# Exploring a minibinder's interface with a Mucorales RlpA-like protein

The target is an RlpA-like double-psi beta-barrel domain-containing protein from Mucorales.

Target sequence: MRKRGGKSSGSTSGSFSGTGTWFIPSTEGGSEGACGGNNKDNAPIVAMNKEQYGDTSSKSQWCGKKLKITSGGKSTTATVTDACPECKKGDLDLTTAVFKKLGDLDKGVLDITWEVAGDD

Starting minibinder: MTREERRKAIRKARAEYLRMLRRRQKIIPYEFKKALEEAGFSPLEIMILVMILKMILKEIERRKIREFDEAMAELQ

Predicted starting complex, target first:
């Protein structure tokens, strides 16, 4: 459960940084997301790194949250529906629909920052 | 375990393996490029070396998936 006052400890107020990669659920795994849904290739969704997601065989407190993701001055939002077991804290694995809003797919990887999108 | 349960487990394992391989195909060249930049290689040298690495990684992925499929066929 995410707290409304997400700045209860300044530097951990829900803002994170790491690397963003992309994946295609139908061909690269992830059609049946860790959050229990069916992930479409062109949906604006994100797989959360294992360190923040927790037990990847279970539904996480992160499931269903919308993240605002920023790279190179561009921003977009995406919904957490999956986990990325090899990703480290701060990293996200994005569908191509999300990644393309931030940079060219040919880059493969972007430096990102992200936070929970919302009124806090 | 039933034949259908075994096939489902193999498909799941294959999908997870492919996702791992394909994620590494993006990360490894990215980290390699950064290391070359820190070592002072020219932009042209970096472009060529990263291109060659990506071609090699693609071939490795193709081989690993084929080997996985052949191994799984022997278990079925």
């Amino acid at each position: 459960m995410r707290k409304r006052g997400g700045k209860s400890s300044g530097s951990t107020s829900g803002s994170f940084s790491g690397t963003g990669t992309w994946f295609i659920p139908s061909t690269e795994g992830g059609s049946e997301g860790a959050c229990g849904g069916n992930n479409k290739d062109n949906a604006p969704i994100v797989a959360m790194n294992k360190e923040q997601y927790g037990d990847t065989s279970s539904k996480s407190q992160w499931c269903g949250k919308k993240l605002k993701i920023t790279s190179g001055g561009k921003s977009t939002t995406a919904t957490v529906t999956d986990a990325c077991p090899e990703c480290k804290k701060g990293d996200l694995d994005l569908t191509t629909a999300v990644f393309k809003k931030l940079g060219d797919l040919d880059k493969g990887v972007l430096d990102i920052t992200w936070e929970v999108a919302g009124d806090d | 375990m039933t034949r259908e349960e075994r096939r489902k487990a193999i498909r799941k394992a294959r999908a997870e393996y492919l996702r791992m391989l394909r994620r590494r195909q993006k990360i490894i060249p990215y980290e390699f490029k950064k290391a070359l930049e820190e070592a002072g290689f020219s932009p042209l040298e970096i472009m060529i070396l990263v291109m060659i690495l990506k071609m090699i990684l693609k071939e490795i992925e193709r081989r690993k998936i084929r080997e996985f499929d052949e191994a799984m066929a022997e278990l079925q």

Every structure and outcome here is a computed prediction, with nothing measured at the bench.

## The middle of the binder's first helix

Does R19Y/R22K/K26N improve the binder's affinity for the target?

Result: No, predicted affinity drops sharply against the parent, meaning the best design so far, here the starting one. In the parent, R19 rests on target F23 and forms salt bridges with D82 and D93. Binder R22 pairs with target E28, and K26 lies against target W22 and G108. The variant cannot be placed reliably, and the three mutations' effects cannot be separated.

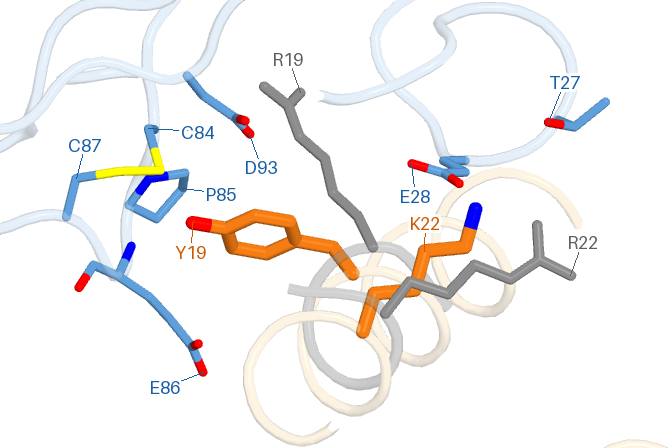
R19Y/R22K laid onto the parent's pose, with old side chains gray, new ones orange, and target residues including E28 and D93 blue. Here and below, any dashes link polar atoms that lie close in one sampled model; the description keeps to bonds found in a majority of the models.

Does L18E/R19E/I27D undermine what the parent already does well?

Result: Yes, it badly undermines predicted binding. The parent's L18 grazes target T27 and E28, while its I27 sits on target T21. No convincing complex emerges for the variant, plausibly because the new acids at 18 and 19 would face the target's own acids, E28, D82 and D93.

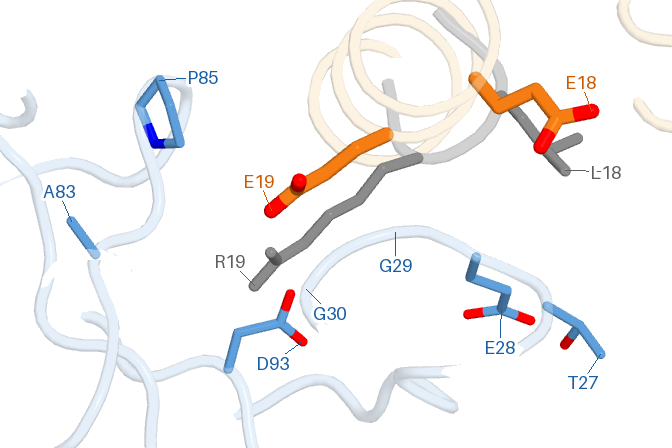
L18E/R19E laid onto the parent's pose, near target T27, E28 and D93.

What does Q25F do to the interaction?

Result: It greatly tightens the predicted interaction, and this variant becomes the parent. Neither glutamine nor phenylalanine at this first-helix position keeps a contact with the target, so the contacts do not explain the gain.

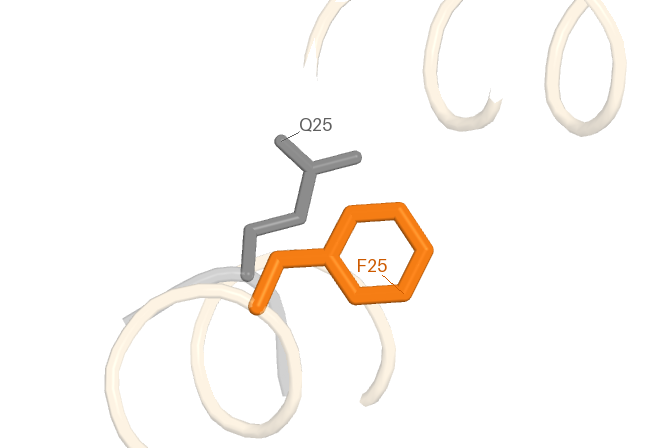
Q25F, with no target residue close enough to be drawn.

## Binder position 30 and the central arginines

After R24D/Y30R, does the binder hold the target more or less avidly?

Result: Far less avidly, the prediction suggests. The parent's R24 forms a salt bridge with target E86, and its Y30 lies on target T19 and V109 while hydrogen bonding to D111. The variant has no dependable pose. Aspartate may repel E86, though losing the tyrosine ring could also matter.

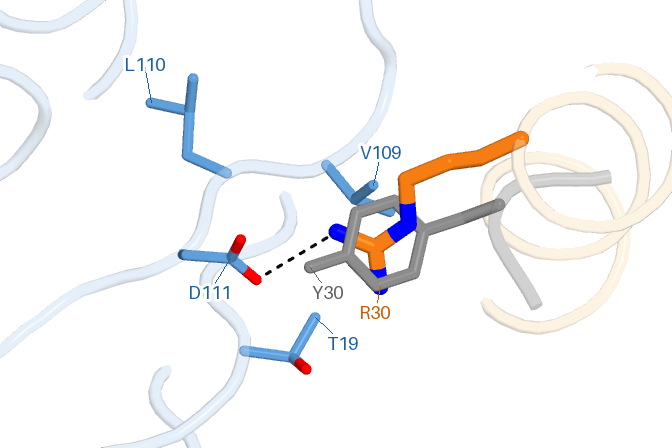
Y30R beside target T19, V109 and D111.

Does Y30H/A39E improve affinity?

Result: No, computed affinity drops. The smaller histidine keeps target V109 but gives up T19 and the hydrogen bond to D111, which may outweigh a new hydrogen bond from binder R23 to target T21. Position 39, farther along the helix, has no lasting target contact either way, but A39E could still contribute.

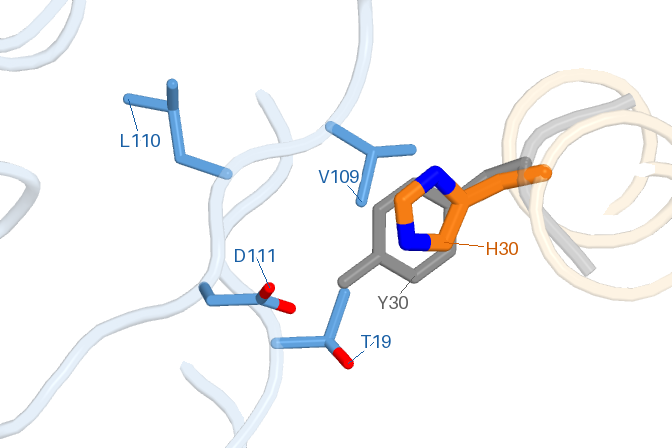
Y30H beside target T19, V109 and D111.

Does A15G/R19K/Y30E undermine the parent's hold?

Result: Yes, predicted binding suffers severely, leaving no trustworthy pose. The parent's A15 only brushes target T27, E28 and G29. Its R19 now also touches target E28 and hydrogen bonds to the G29 backbone. Lysine keeps the charge but lacks arginine's broad hydrogen-bonding head, and glutamate at 30 would approach target D111. Either could be costly.

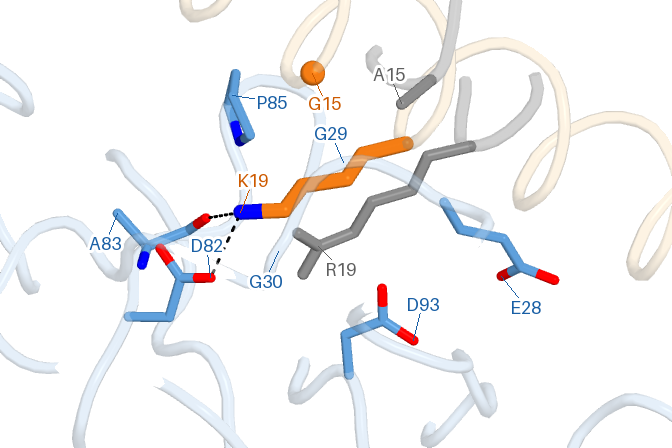
A15G/R19K near target E28, G29, D82 and D93.

What does R19E/R23N do to the interaction?

Result: It loosens the modelled interaction drastically. The parent's R23 lies across target T21 and C87 and pairs with D91. Neutralizing it while reversing the charge at 19 probably leaves the target's aspartates without partners, and the variant finds no clear placement.

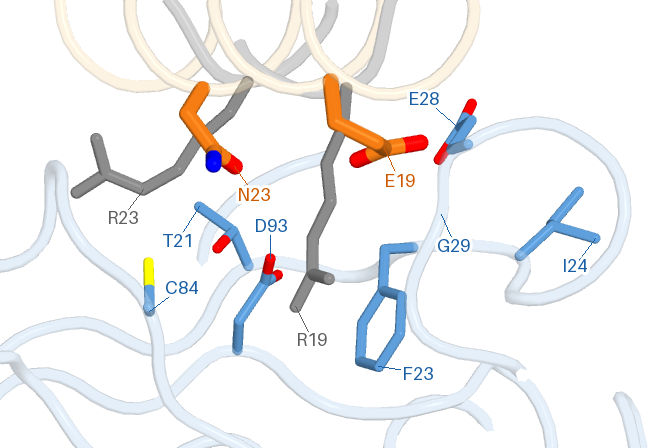
R19E/R23N laid onto the parent's pose, near target T21, F23 and D93.

After R23N/Y30L, is binding more or less avid?

Result: Much less avid, by prediction, and the pose is uncertain even with binder R19 intact. Asparagine is neutral and likely too short to reach target D91, while leucine cannot reproduce tyrosine's hydrogen bond to target D111.

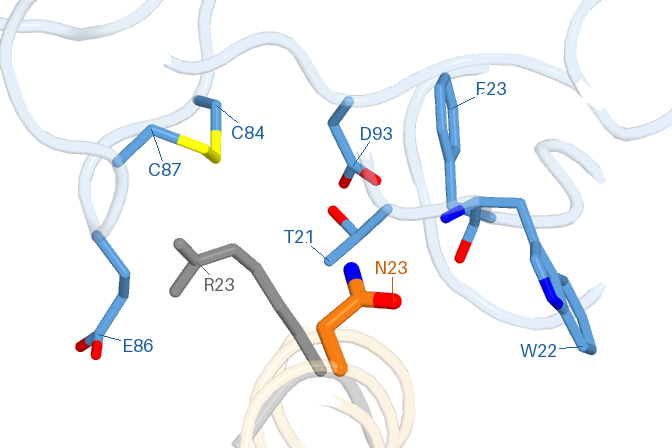
R23N laid onto the parent's pose, near target T21, E86 and C87.

Does R23F/Y30F raise affinity for the target?

Result: No, predicted affinity falls steeply, with no reliable complex. Phenylalanine offers packing surface at both positions, but neither the salt bridge to target D91 nor the hydrogen bond to D111. Bulk alone seems insufficient for at least one of these sites.

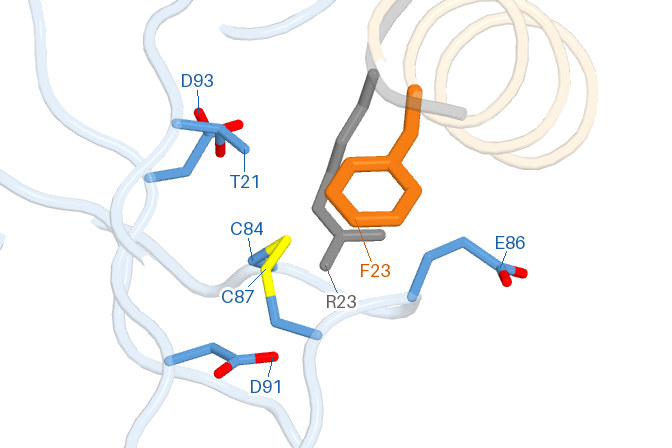
R23F near target T21, C87 and D91.

## The edges of the interface

Does A9L/A15G/E16M undermine what the parent does well?

Result: No, it builds on it, with better predicted binding, and all three first-helix mutations carry forward. Positions 9 and 16 lack steady target contacts before and after, and G15 skims target T27, E28 and G29 as alanine did. Binder R19 even loses its hydrogen bond to the target G29 backbone. The contacts offer no explanation, though removing an acid near an acidic surface might help.

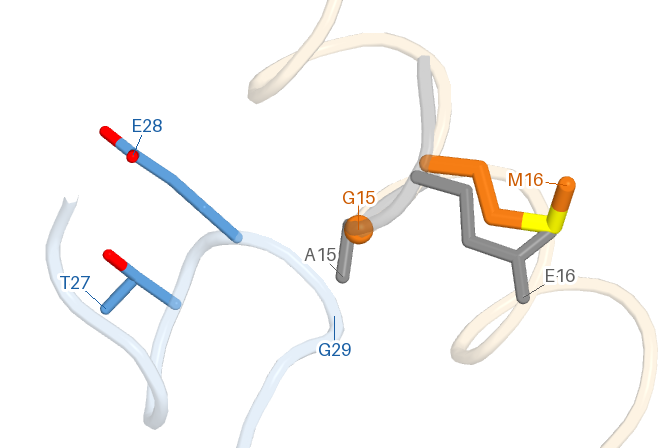
A15G/E16M near target T27, E28 and G29.

What does M1Q/R66Q do to the interaction?

Result: Nothing notable; the predicted interaction holds, and the parent stays. Neither the binder's first residue nor position 66, in its second helix, engages the target before or after. Binder K12 gains a hydrogen bond to the target G29 backbone and L18 settles against target E28, without evident benefit.

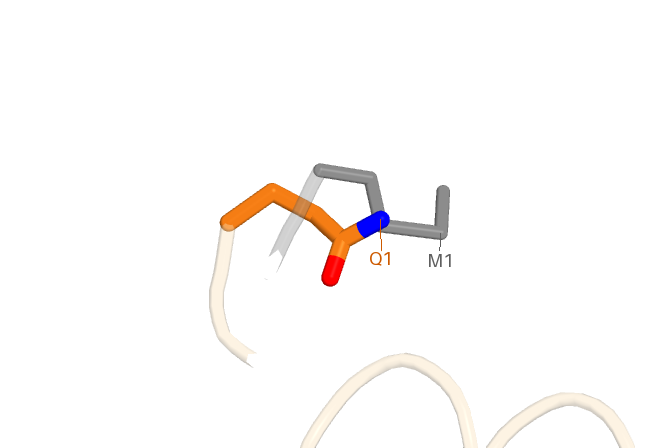
M1Q with the old binder laid onto the new pose and no target residue close enough to draw.

After P29Q/Y30H, does the binder bind more or less avidly?

Result: More avidly, the prediction indicates, making this the new parent. Position 29 has no steady target contact in either form, and H30 again keeps target V109 while losing T19 and D111. Farther back, binder K8 gains a salt bridge to target E32, and K12 meets target G29 and hydrogen bonds to its backbone.

Y30H fared worse alongside A39E in an earlier parent, so removing a helix-distorting proline may be the helpful step, though no variant isolates it.

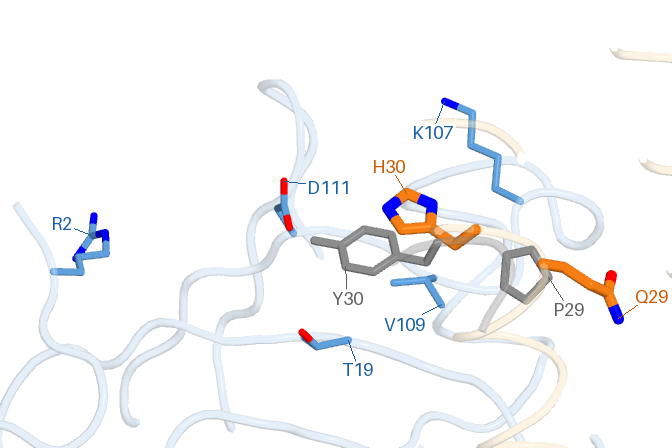
P29Q/Y30H near target T19, V109 and D111.

## Across from target E28, E86 and the aspartates

Does R19V improve affinity?

Result: No, predicted affinity plunges, and no credible pose remains. This mutation isolates binder R19, which lies against target F23 and E28 and bridges to D82 and D93. Short, neutral valine cannot make those salt bridges and is less at home in a helix, which likely explains the loss.

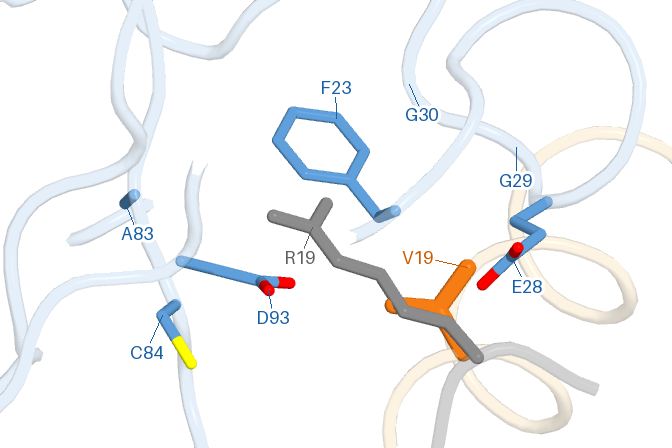
R19V near target F23, E28 and D93.

Does L18M/R23Q/K26L undermine the parent's grip?

Result: Yes, it heavily undermines modelled binding, leaving the placement unresolved. In the parent, L18 leans on target E28, R23 pairs with target D91, and K26 touches target W22 and G108, hydrogen bonding to the W22 backbone. Methionine is a mild swap, so the lost positive side chains are the likelier causes.

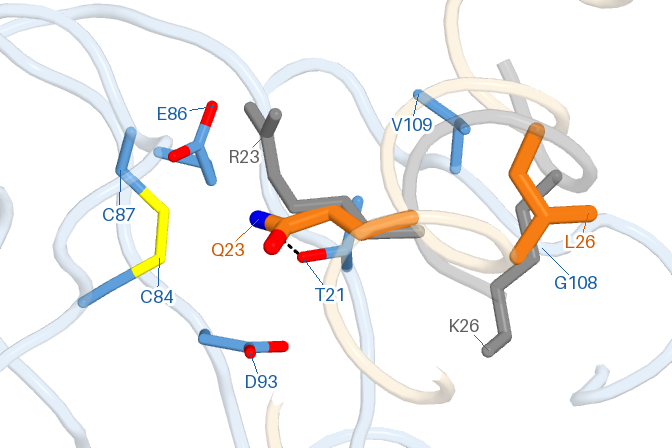
R23Q/K26L near target T21, C87 and G108.

What does L18E/R23Y do to the interaction?

Result: It greatly loosens the predicted interaction. Y23 keeps target T21 and C87 and adds C84 and E86, but loses the D91 salt bridge. Binder E18 leaves target E28 and only grazes T27, while binder K8 and K12 lose their links to target E32 and G29, respectively. Extra packing apparently cannot offset a poorer charge match.

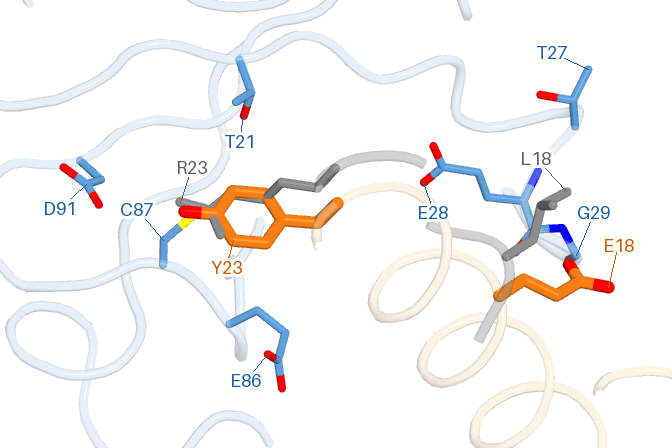
L18E/R23Y near target T21, E28, C87 and D91.

After R23K/R24Y, is the target bound more or less avidly?

Result: Less avidly, as computed. Despite its positive charge, K23 loses target D91 and T21, lying against C84, E86 and C87. At binder position 24, tyrosine trades arginine's packing and salt bridge with target E86 for a hydrogen bond. Either lost ion pair could account for the decline.

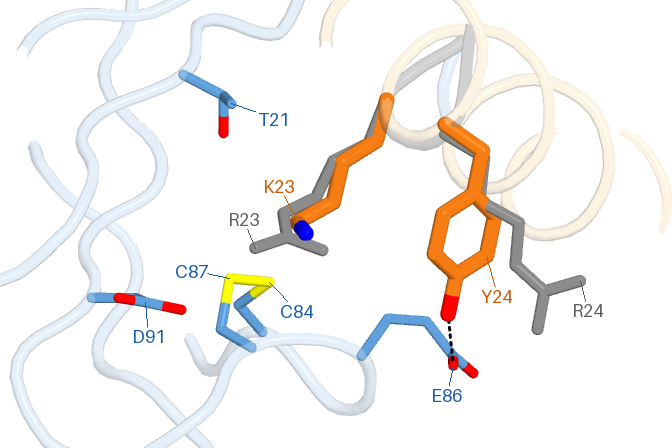
R23K/R24Y near target E86, C87 and D91.

Does K12R/R22E/R24E improve the binder's affinity?

Result: No, expected affinity drops a long way. R12 loses lysine's hydrogen bonds to the backbone of target G29 and E32. Binder E22 puts a like charge beside target E28, and E24 lets go of target E86. Binder K8 also loses target E32, and M16 loses the packing it has in this parent against target G29 and P85. Charge repulsion is a plausible cause, although K12R may share the blame.

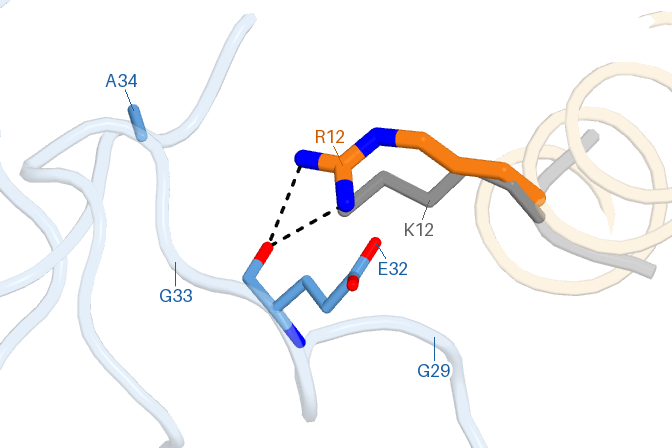
K12R near target G29, E32, G33 and A34.

Does L18V undermine what the parent achieves?

Result: No, it keeps pace in predicted binding, and the parent is retained. Leucine rests on target E28, whereas the shorter valine just brushes T27 and E28. That packing appears to contribute little.

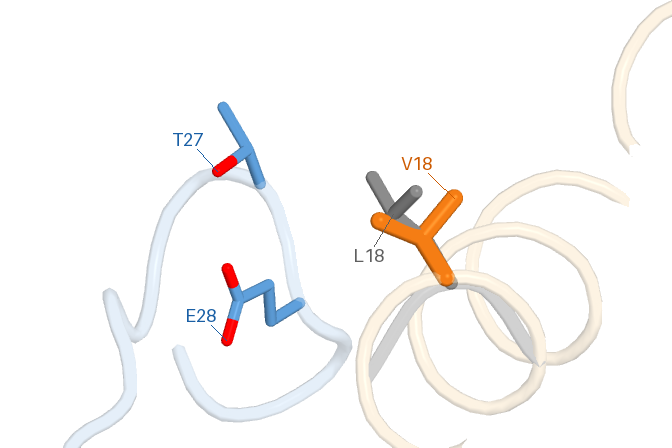
L18V beside target T27 and E28.

What does R19Q/M20L/R22M do to the interaction?

Result: It loosens the predicted interaction severely, with no well-defined pose. The parent's M20 lies against target E86, a role leucine might or might not fill. Neutral residues at 19 and 22 cannot form salt bridges with target D82, D93 or E28. Given R19V, losing R19 could be enough by itself.

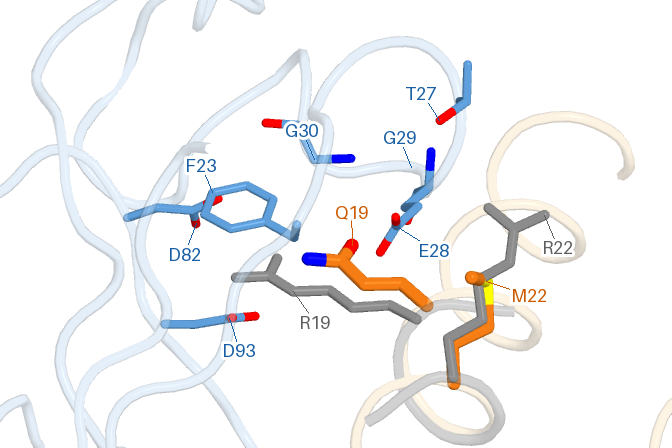
R19Q/R22M near target F23, E28, D82 and D93.

## The whole interface

The best design carries A9L/A15G/E16M/Q25F/P29Q/Y30H. It is predicted to bind far better than the starting design, with a confidently modelled interface.

Final sequence: MTREERRKLIRKARGMYLRMLRRRFKIIQHEFKKALEEAGFSPLEIMILVMILKMILKEIERRKIREFDEAMAELQ

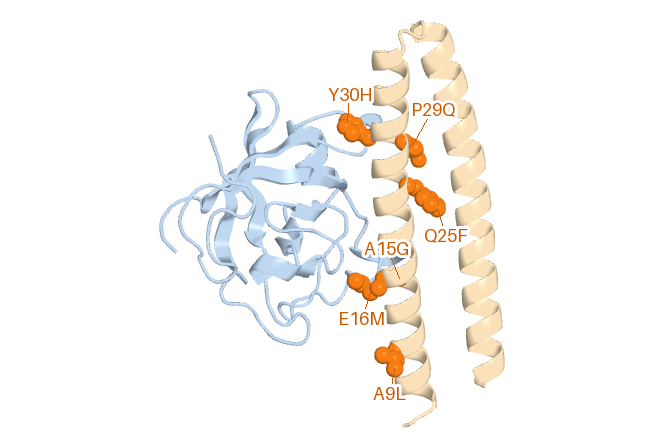
The final complex, with the target pale blue, the binder pale orange and side chains that differ from the start as orange spheres.

The predictions favor a helix that presents long, positive side chains to the target's acids. The clearest case is binder R19, against target F23, D82 and D93: every variant replacing it fares far worse, including a single mutation. Arginine also looks preferred at 23 for target D91, at 22 for target E28 and at 24 for target E86, as does lysine at 26 for target W22, though that evidence comes from combined mutations.

Binder K8, K12, M16 and M20 extend the modelled interface, the lysines through polar contacts around target G29 and E32, the methionines by packing against target G29, P85 and E86. Position 18 accepts leucine or valine, and either tyrosine or histidine at 30 covers target V109. Away from direct contact, the predictions favor phenylalanine at 25 and possibly the absence of proline at 29.

They argue against placing acids on the binding face, or trading its central arginines for neutral or aromatic side chains. Even lysine appears to be a doubtful substitute there.